User: What is the target, and where does the binder sit on it?

Target sequence: MTSRFKLTPYLLAAGMAVSLAACGSHKEAEPELTPAQQMDKLRSQPGVTVLKDGLAYKVLKSGPKDGEQPRPGDVMMLIYEGRLPDGSIFDSSEQHGDGAYMQMPLQGLVKGWMEALPMMHVGDTWMLYVPPELGYGHKAMGIIPADSPLIFRIQLLGVDHAH

Starting binder: SEEEKQEIIKELEEELEELEEELDEAFDELINSDPDDLERRYKVYQKYVGLQDKIHKVIRRLRNL

Structure prediction before any mutation:
Amino acid sequence: MTSRFKLTPYLLAAGMAVSLAACGSHKEAEPELTPAQQMDKLRSQPGVTVLKDGLAYKVLKSGPKDGEQPRPGDVMMLIYEGRLPDGSIFDSSEQHGDGAYMQMPLQGLVKGWMEALPMMHVGDTWMLYVPPELGYGHKAMGIIPADSPLIFRIQLLGVDHAH
Amino acid sequence: SEEEKQEIIKELEEELEELEEELDEAFDELINSDPDDLERRYKVYQKYVGLQDKIHKVIRRLRNL
């Protein structure tokens, strides 16, 4: 019985975290802020674009402007890291494999990703600032507290329209 | 020995095939999940990425033989 997917190594990304991961470790010095105040602080950073629904992003690196964009139902190849406002990592592609990218369908993901990923082009690296209502909302999920803003760094390596 | 190495390769390739089937099932669960059932989607997402982690480990072991 053949698998729908074979995880072929299109690109064995180095297992290195991008430099921004190292810089995020010192957020513990911030005053105690409400989730709304935490989001306002993230949105006010230089170079951040804020969308109508409060989702925000910063482009760290642009790929080719005519690069492919993900569409709903596509499988994306990406490297990512998710952090809480205190700097702690709740998920990362590095945790799931040495030097490996993750294959992710653009379907069934948190609302912030479903909105942002179609706006990215292959080769892009973004910081994505997800308010709780576009993330996991009022329920705690694993180590993610209720009402948490989520901070993602996403590097889009490729898009596969098959399946 | 070369014979022992080939037996390990066969076992890992069989494991990889099983994991890829499980991954296909988890992928279908993820894409068919209710977008407003956040707890269920989180669980299915965790299962899906966990299977990729296992597959990456098997592939790494095969590469190192």

Model: The target is a peptidyl-prolyl cis-trans isomerase from Acetobacteraceae. The site takes in its M102 to P105 strand, neighbouring loops, the region around Y136 and M141, and the N-terminal segment. A 65-residue minibinder meets it with two helices. Nothing here is measured: all structures and effects on binding are a model's predictions. Each trial alters the baseline, the best design so far.

User: What does L38->W do to the starting binder?

Model: It makes the design much less likely to bind, by the model. L38, on the binder's second helix, rests against target Y136, and with tryptophan no reliable pose emerges. The larger ring may not fit there.

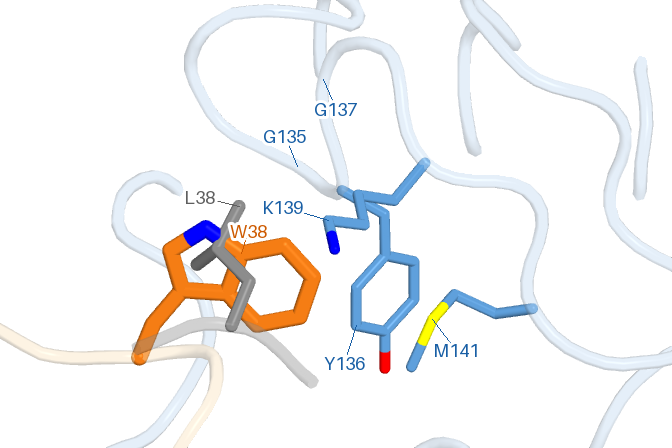
L38->W near target Y136, K139 and M141, with the old side chain gray, the new one orange and target residues blue. Here and below, any dashes link polar atoms that lie close in one sampled model; a bond that most other predictions lack is treated as absent in the text.

User: And E7->K?

Model: The predicted chance of binding hardly moves, so the baseline stands. Neither side chain at this first-helix position keeps contact with the target, which probably explains why reversing the charge matters so little.

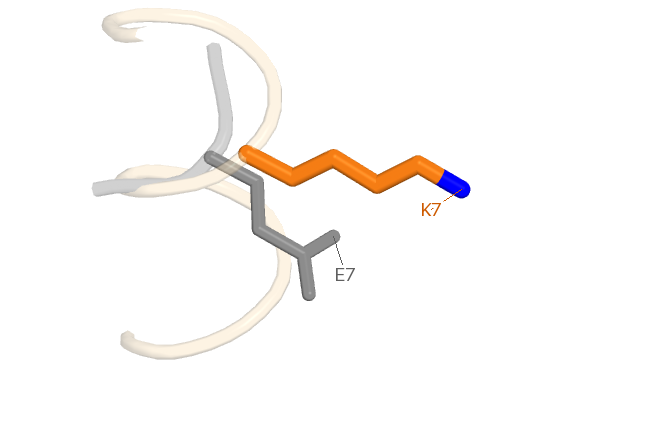
E7->K, with no target residue near enough to draw.

User: How does Q52->E fare?

Model: Binding becomes far less likely, by the model. The binder's Q52, on the second helix, lies against target M102 and Q103 and hydrogen-bonds to the Q103 backbone. Glutamate yields no dependable pose. It has a similar shape but adds a charge and lacks the amide hydrogen donor, which this strand may need.

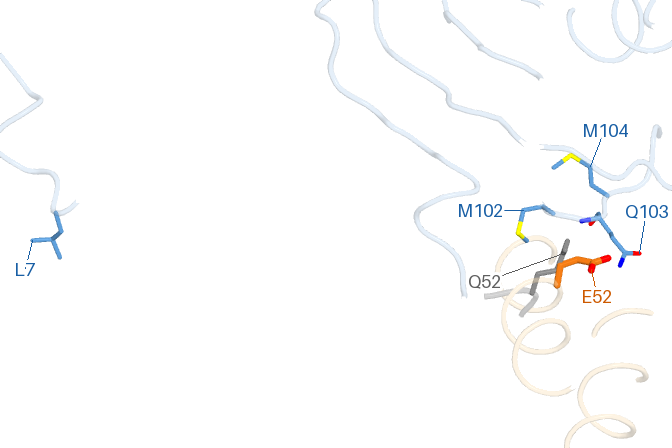
Q52->E beside target M102, Q103 and M104.

User: What about E20->Y with Y45->K?

Model: The model rates the pair much less likely to bind and cannot place it with confidence. In the baseline, the backbone of binder E20 hydrogen-bonds to target S3. Binder Y45 hydrogen-bonds to target Y80 and D91 while nestling against M104 and L109. Lysine would poorly replace that ring, but this trial cannot separate the changes.

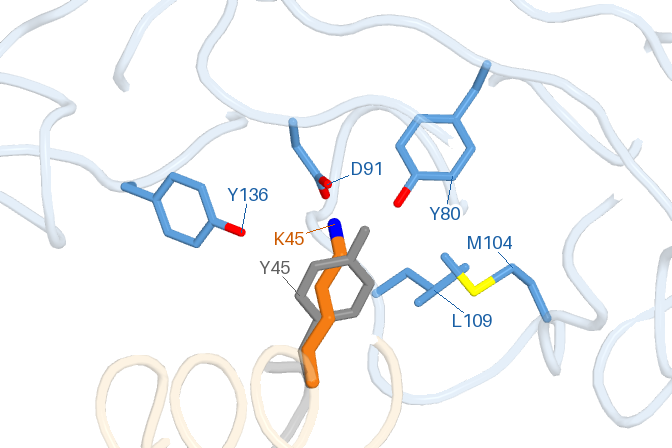
Y45->K, laid onto the earlier pose, among target Y80, D91, M104 and L109.

User: What happens with Y48->M?

Model: This design is more likely to bind, by the model, and becomes the baseline. On the second helix, Y48 touches target M104 and P105 and hydrogen-bonds to the Q103 backbone, whereas methionine touches only M104. Binder F27 gains contact with Q103, while binder R41 and H56 lose hydrogen bonds to the L109 and H96 backbones. The contacts alone don't explain the gain, though a flexible side chain may settle better against the strand.

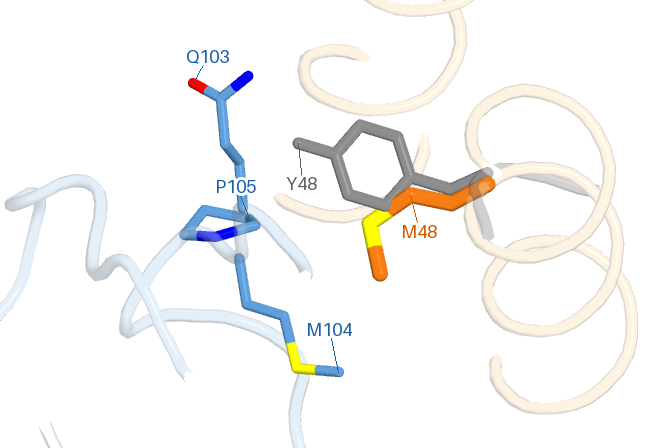
Y48->M beside target Q103, M104 and P105.

User: Next, I31->K with L38->F?

Model: Together they leave the binder far less likely to bind, by the model. I31, on the first helix, meets target P105 and Q107. Lysine keeps only the packing against Q107, losing P105 and a hydrogen bond made through its own backbone. F38 still meets target Y136, but binder Y42 loses G142. Lost nonpolar cover on P105 could be responsible, as could the added bulk at 38.

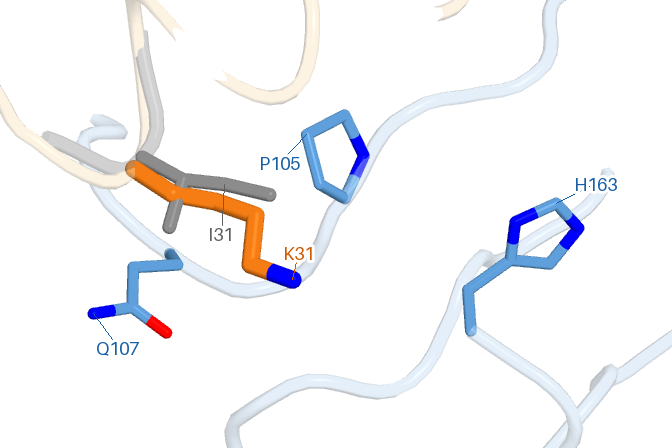
I31->K near target P105 and Q107.

User: What does E39->V do?

Model: The predicted likelihood of binding falls sharply. E39, on the binder's second helix, lies along target K139 and M141, and valine gives no trustworthy pose. A long acidic side chain plausibly suits the neighbouring lysine, while valine is short, uncharged and less comfortable in a helix.

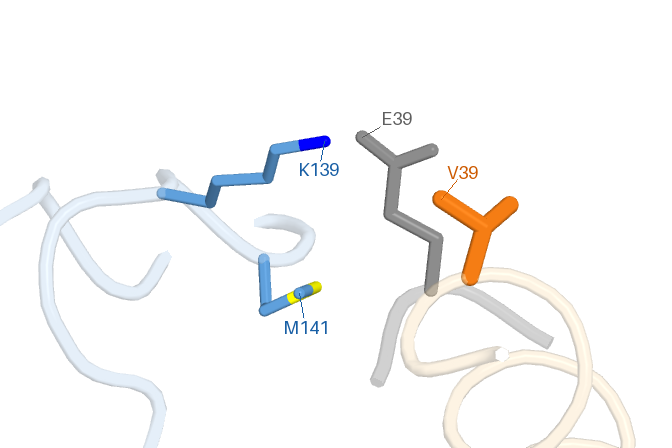
E39->V, laid onto the earlier pose, near target K139 and M141.

User: And F27->T with Y42->S?

Model: By the model, that design is much less likely to bind, and its pose is uncertain. Binder F27 covers target V75, Q103 and P105. Binder Y42 covers Y136, M141 and G142 and hydrogen-bonds to the M141 backbone. Small polar replacements probably leave these surfaces bare, though each change's share is unknown.

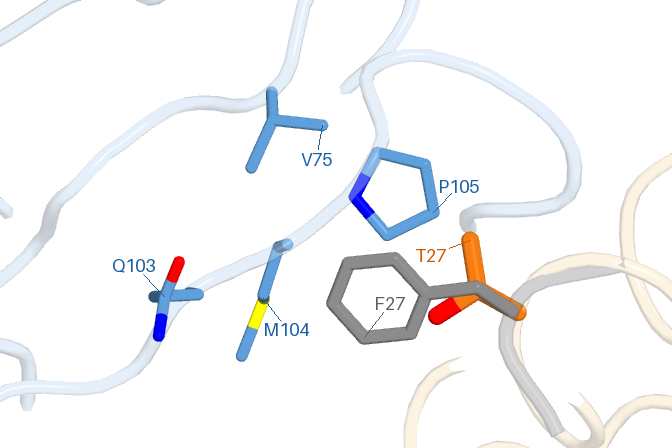
F27->T, laid onto the earlier pose, near target V75, Q103 and P105.

User: How about Q52->F?

Model: Phenylalanine makes binding far less likely, by the model, with no convincing pose. Its ring cannot reproduce glutamine's hydrogen bond to the target Q103 backbone. Since glutamate fares similarly, the position seems to need the neutral amide itself.

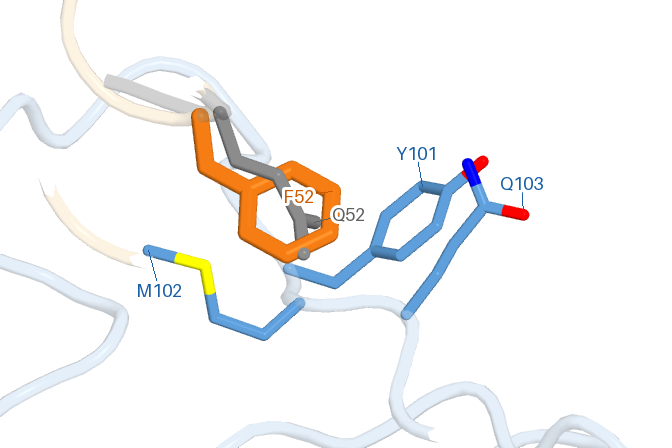
Q52->F, laid onto the earlier pose, beside target Y101, M102 and Q103.

User: What comes of Y42->W?

Model: The model finds it less likely to bind. Tryptophan keeps tyrosine's contacts with target Y136 and M141 and reaches I144, but loses G142 and the hydrogen bond to the M141 backbone. An aromatic ring seems only part of the requirement, with tyrosine's hydroxyl probably contributing too.

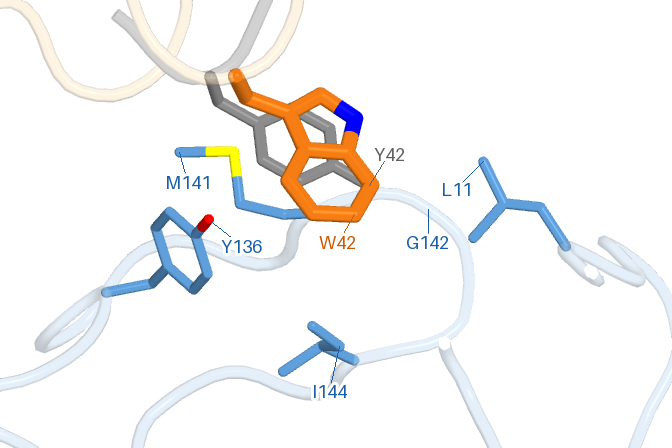
Y42->W among target Y136, M141, G142 and I144.

User: And L30->G?

Model: Here the design is much less likely to bind, by the model. L30, on the first helix, sits against target P105 and G108, while glycine holds no lasting contact. Binder M48 picks up P105, but binder I31 loses it and E39 loses M141. Glycine probably leaves a gap and may also loosen the helix.

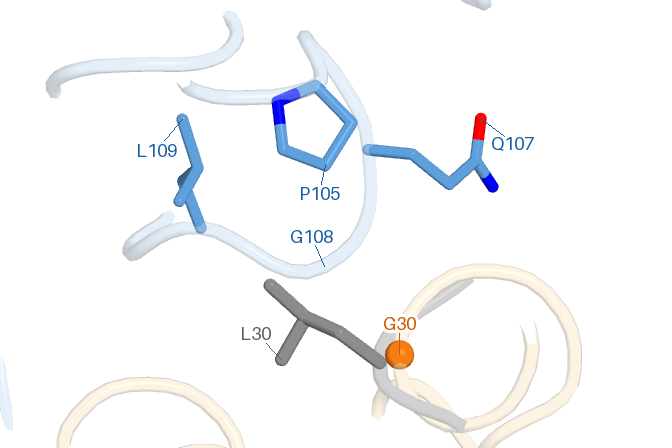
L30->G near target P105, G108 and L109.

User: What does V49->T do?

Model: It is about as likely to bind as the baseline, by the model, and is not kept. Both side chains touch target M102 from the second helix. Threonine has nearly valine's shape, which seems sufficient here.

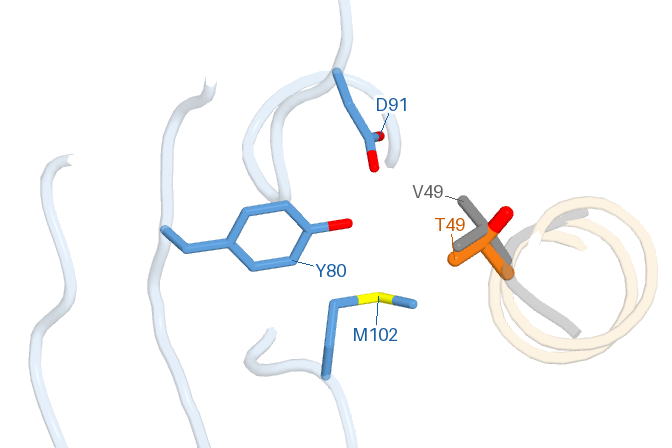
V49->T near target Y80, D91 and M102.

User: What about E39->Q with Q52->V?

Model: The model judges binding far less likely and finds no firm pose. Glutamine removes the binder's negative charge beside target K139, and valine removes the amide facing the Q103 backbone. Both positions are sensitive in other trials, so either could account for this.

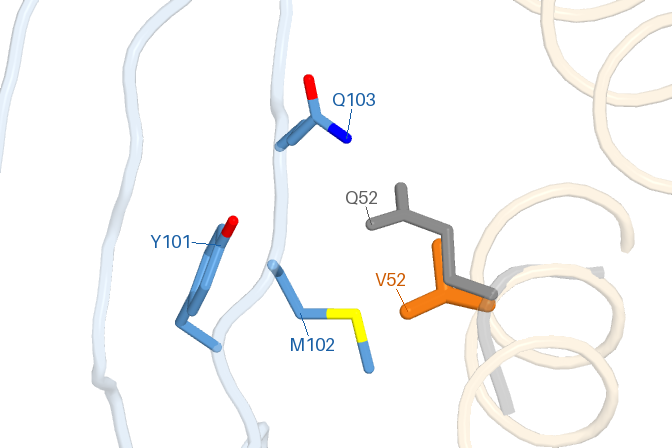
Q52->V, laid onto the earlier pose, beside target Y101, M102 and Q103.

User: And L30->F with E39->A?

Model: That combination is much less likely to bind, by the model. Binder F30 adds target L109 to leucine's contacts with P105 and G108, but A39 loses K139 and only grazes M141. The pose shifts, with binder L38 leaving Y136 and Y42 leaving G142. Shortening residue 39 may loosen this end, or the new ring may displace it.

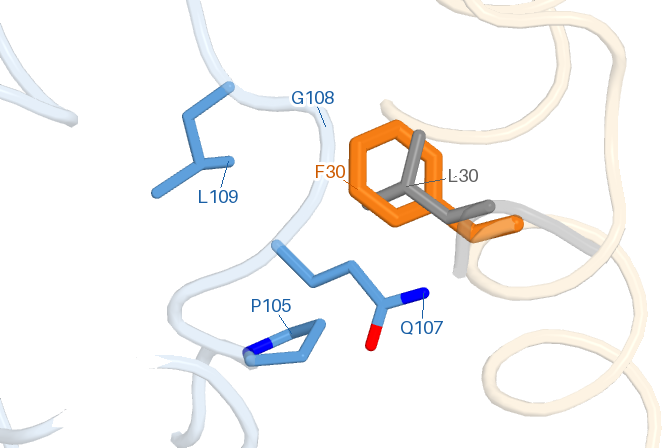
L30->F near target P105, G108 and L109.

User: How does D53->N fare?

Model: Binding is more likely, by the model, so N53 joins M48 in the baseline. On the second helix, aspartate touches target H96, whereas asparagine just brushes M102. These contacts don't explain the improvement. Removing a negative charge near a loop carrying target D91, E94 and D98 might help.

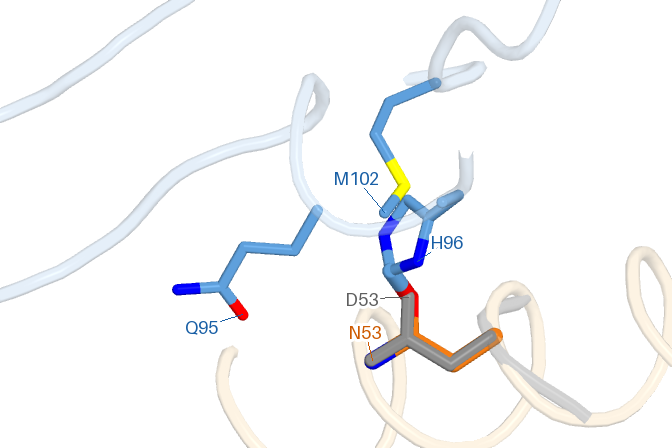
D53->N near target Q95, H96 and M102.

User: What happens with H56->F?

Model: The design becomes less likely to bind, by the model. Binder H56, further along the second helix, hydrogen-bonds to the target Y101 backbone. Phenylalanine instead leans on H96 and A100, and binder M48 loses M104. The new packing apparently fails to replace histidine's polar contact.

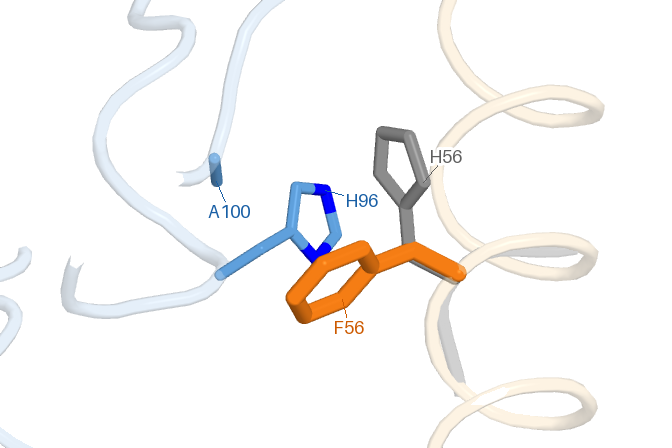
H56->F near target H96 and A100, with the old binder laid onto the new pose.

User: And R41->L together with H56->F?

Model: By the model, this pair is less likely to bind than the baseline. Binder residue 41, on the second helix, touches target G108 either way, while F56 trades the Y101 hydrogen bond for contact with G97 and A100. The pose moves: binder E39 gains K139, but I31 and Y42 lose hydrogen bonds and Y45 loses L109. Since H56->F is unfavorable alone, leucine need not be the cause.

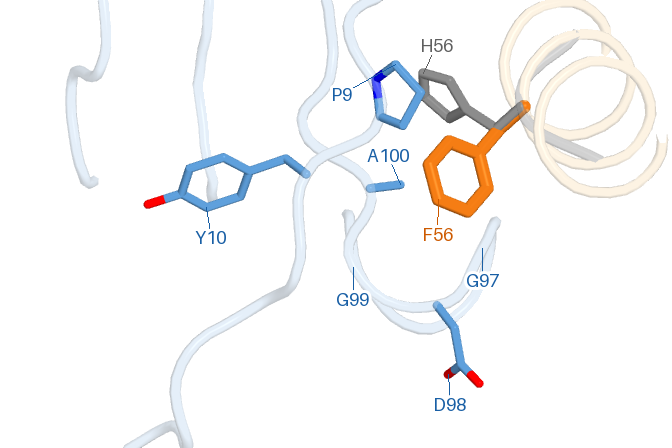
H56->F near target G97, D98 and A100, with the old binder laid onto the new pose.

User: What about R41->L with N53->H?

Model: The model makes this design more likely to bind, and both changes enter the baseline. L41 keeps arginine's contact with target G108. Where asparagine only skims M102, H53 hydrogen-bonds to the target S92 backbone and fits against S93, Q95 and M102. Binder E39 also gains K139, and H56 gains A100. Histidine's reach and polar ring offer a plausible explanation, but neither change is tested alone.

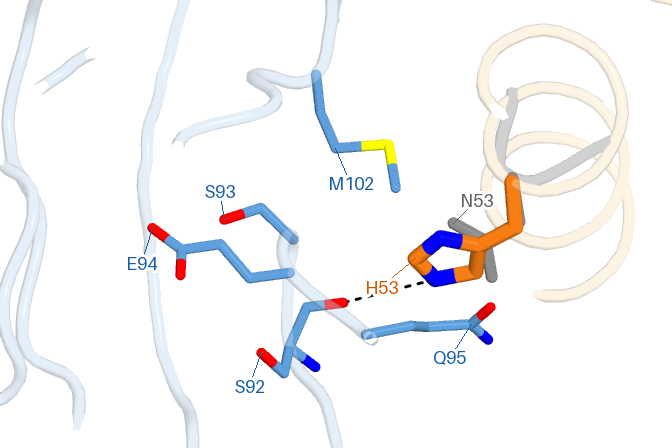
N53->H among target S92, S93, Q95 and M102, with the old binder laid onto the new pose.

User: What does L41->A do?

Model: The modelled likelihood of binding stays about level, and leucine remains. Alanine scarcely reaches target G108, which leucine touches, suggesting that this contact contributes little.

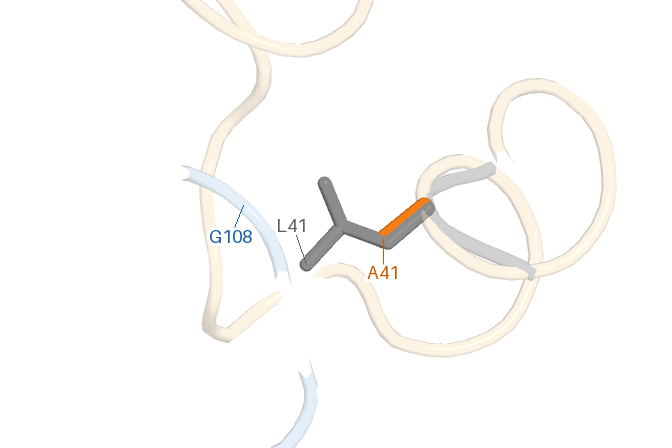
L41->A beside target G108.

User: Which design is best overall?

Model: The one carrying R41->L, Y48->M and D53->H. By the model, it is far more likely to bind than the starting binder, and its interface is predicted with confidence.

Final binder: SEEEKQEIIKELEEELEELEEELDEAFDELINSDPDDLERLYKVYQKMVGLQHKIHKVIRRLRNL

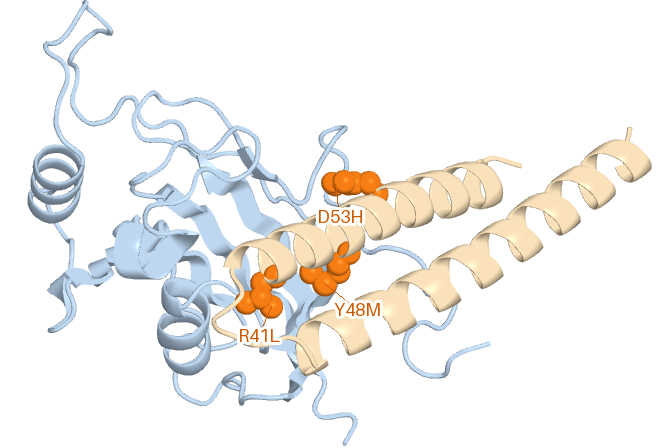
The final complex, with the target pale blue, the binder pale orange and side chains that differ from the start as orange spheres.

User: So what does this target want from a binder?

Model: The predictions favor nonpolar cover around target P105, supplied by binder F27, L30 and I31, with flexible M48 against M104. Along the target's strand and nearby loop, they favor side chains that hydrogen-bond to backbone: Q52 to Q103, H56 to Y101, and probably H53 to S92. Around target Y136, K139 and M141, they favor leucine at 38, glutamate at 39 and tyrosine at 42. Binder Y45 bonds to target Y80 and D91, though its importance, like that of F27 and I31, is tested only in paired changes.

Binder positions 7, 41 and 49 tolerate the substitutions tried. The predictions argue against replacing Q52 or E39, putting tryptophan at 38 or 42, placing glycine at 30, or trading H56 for a ring that cannot make its hydrogen bond.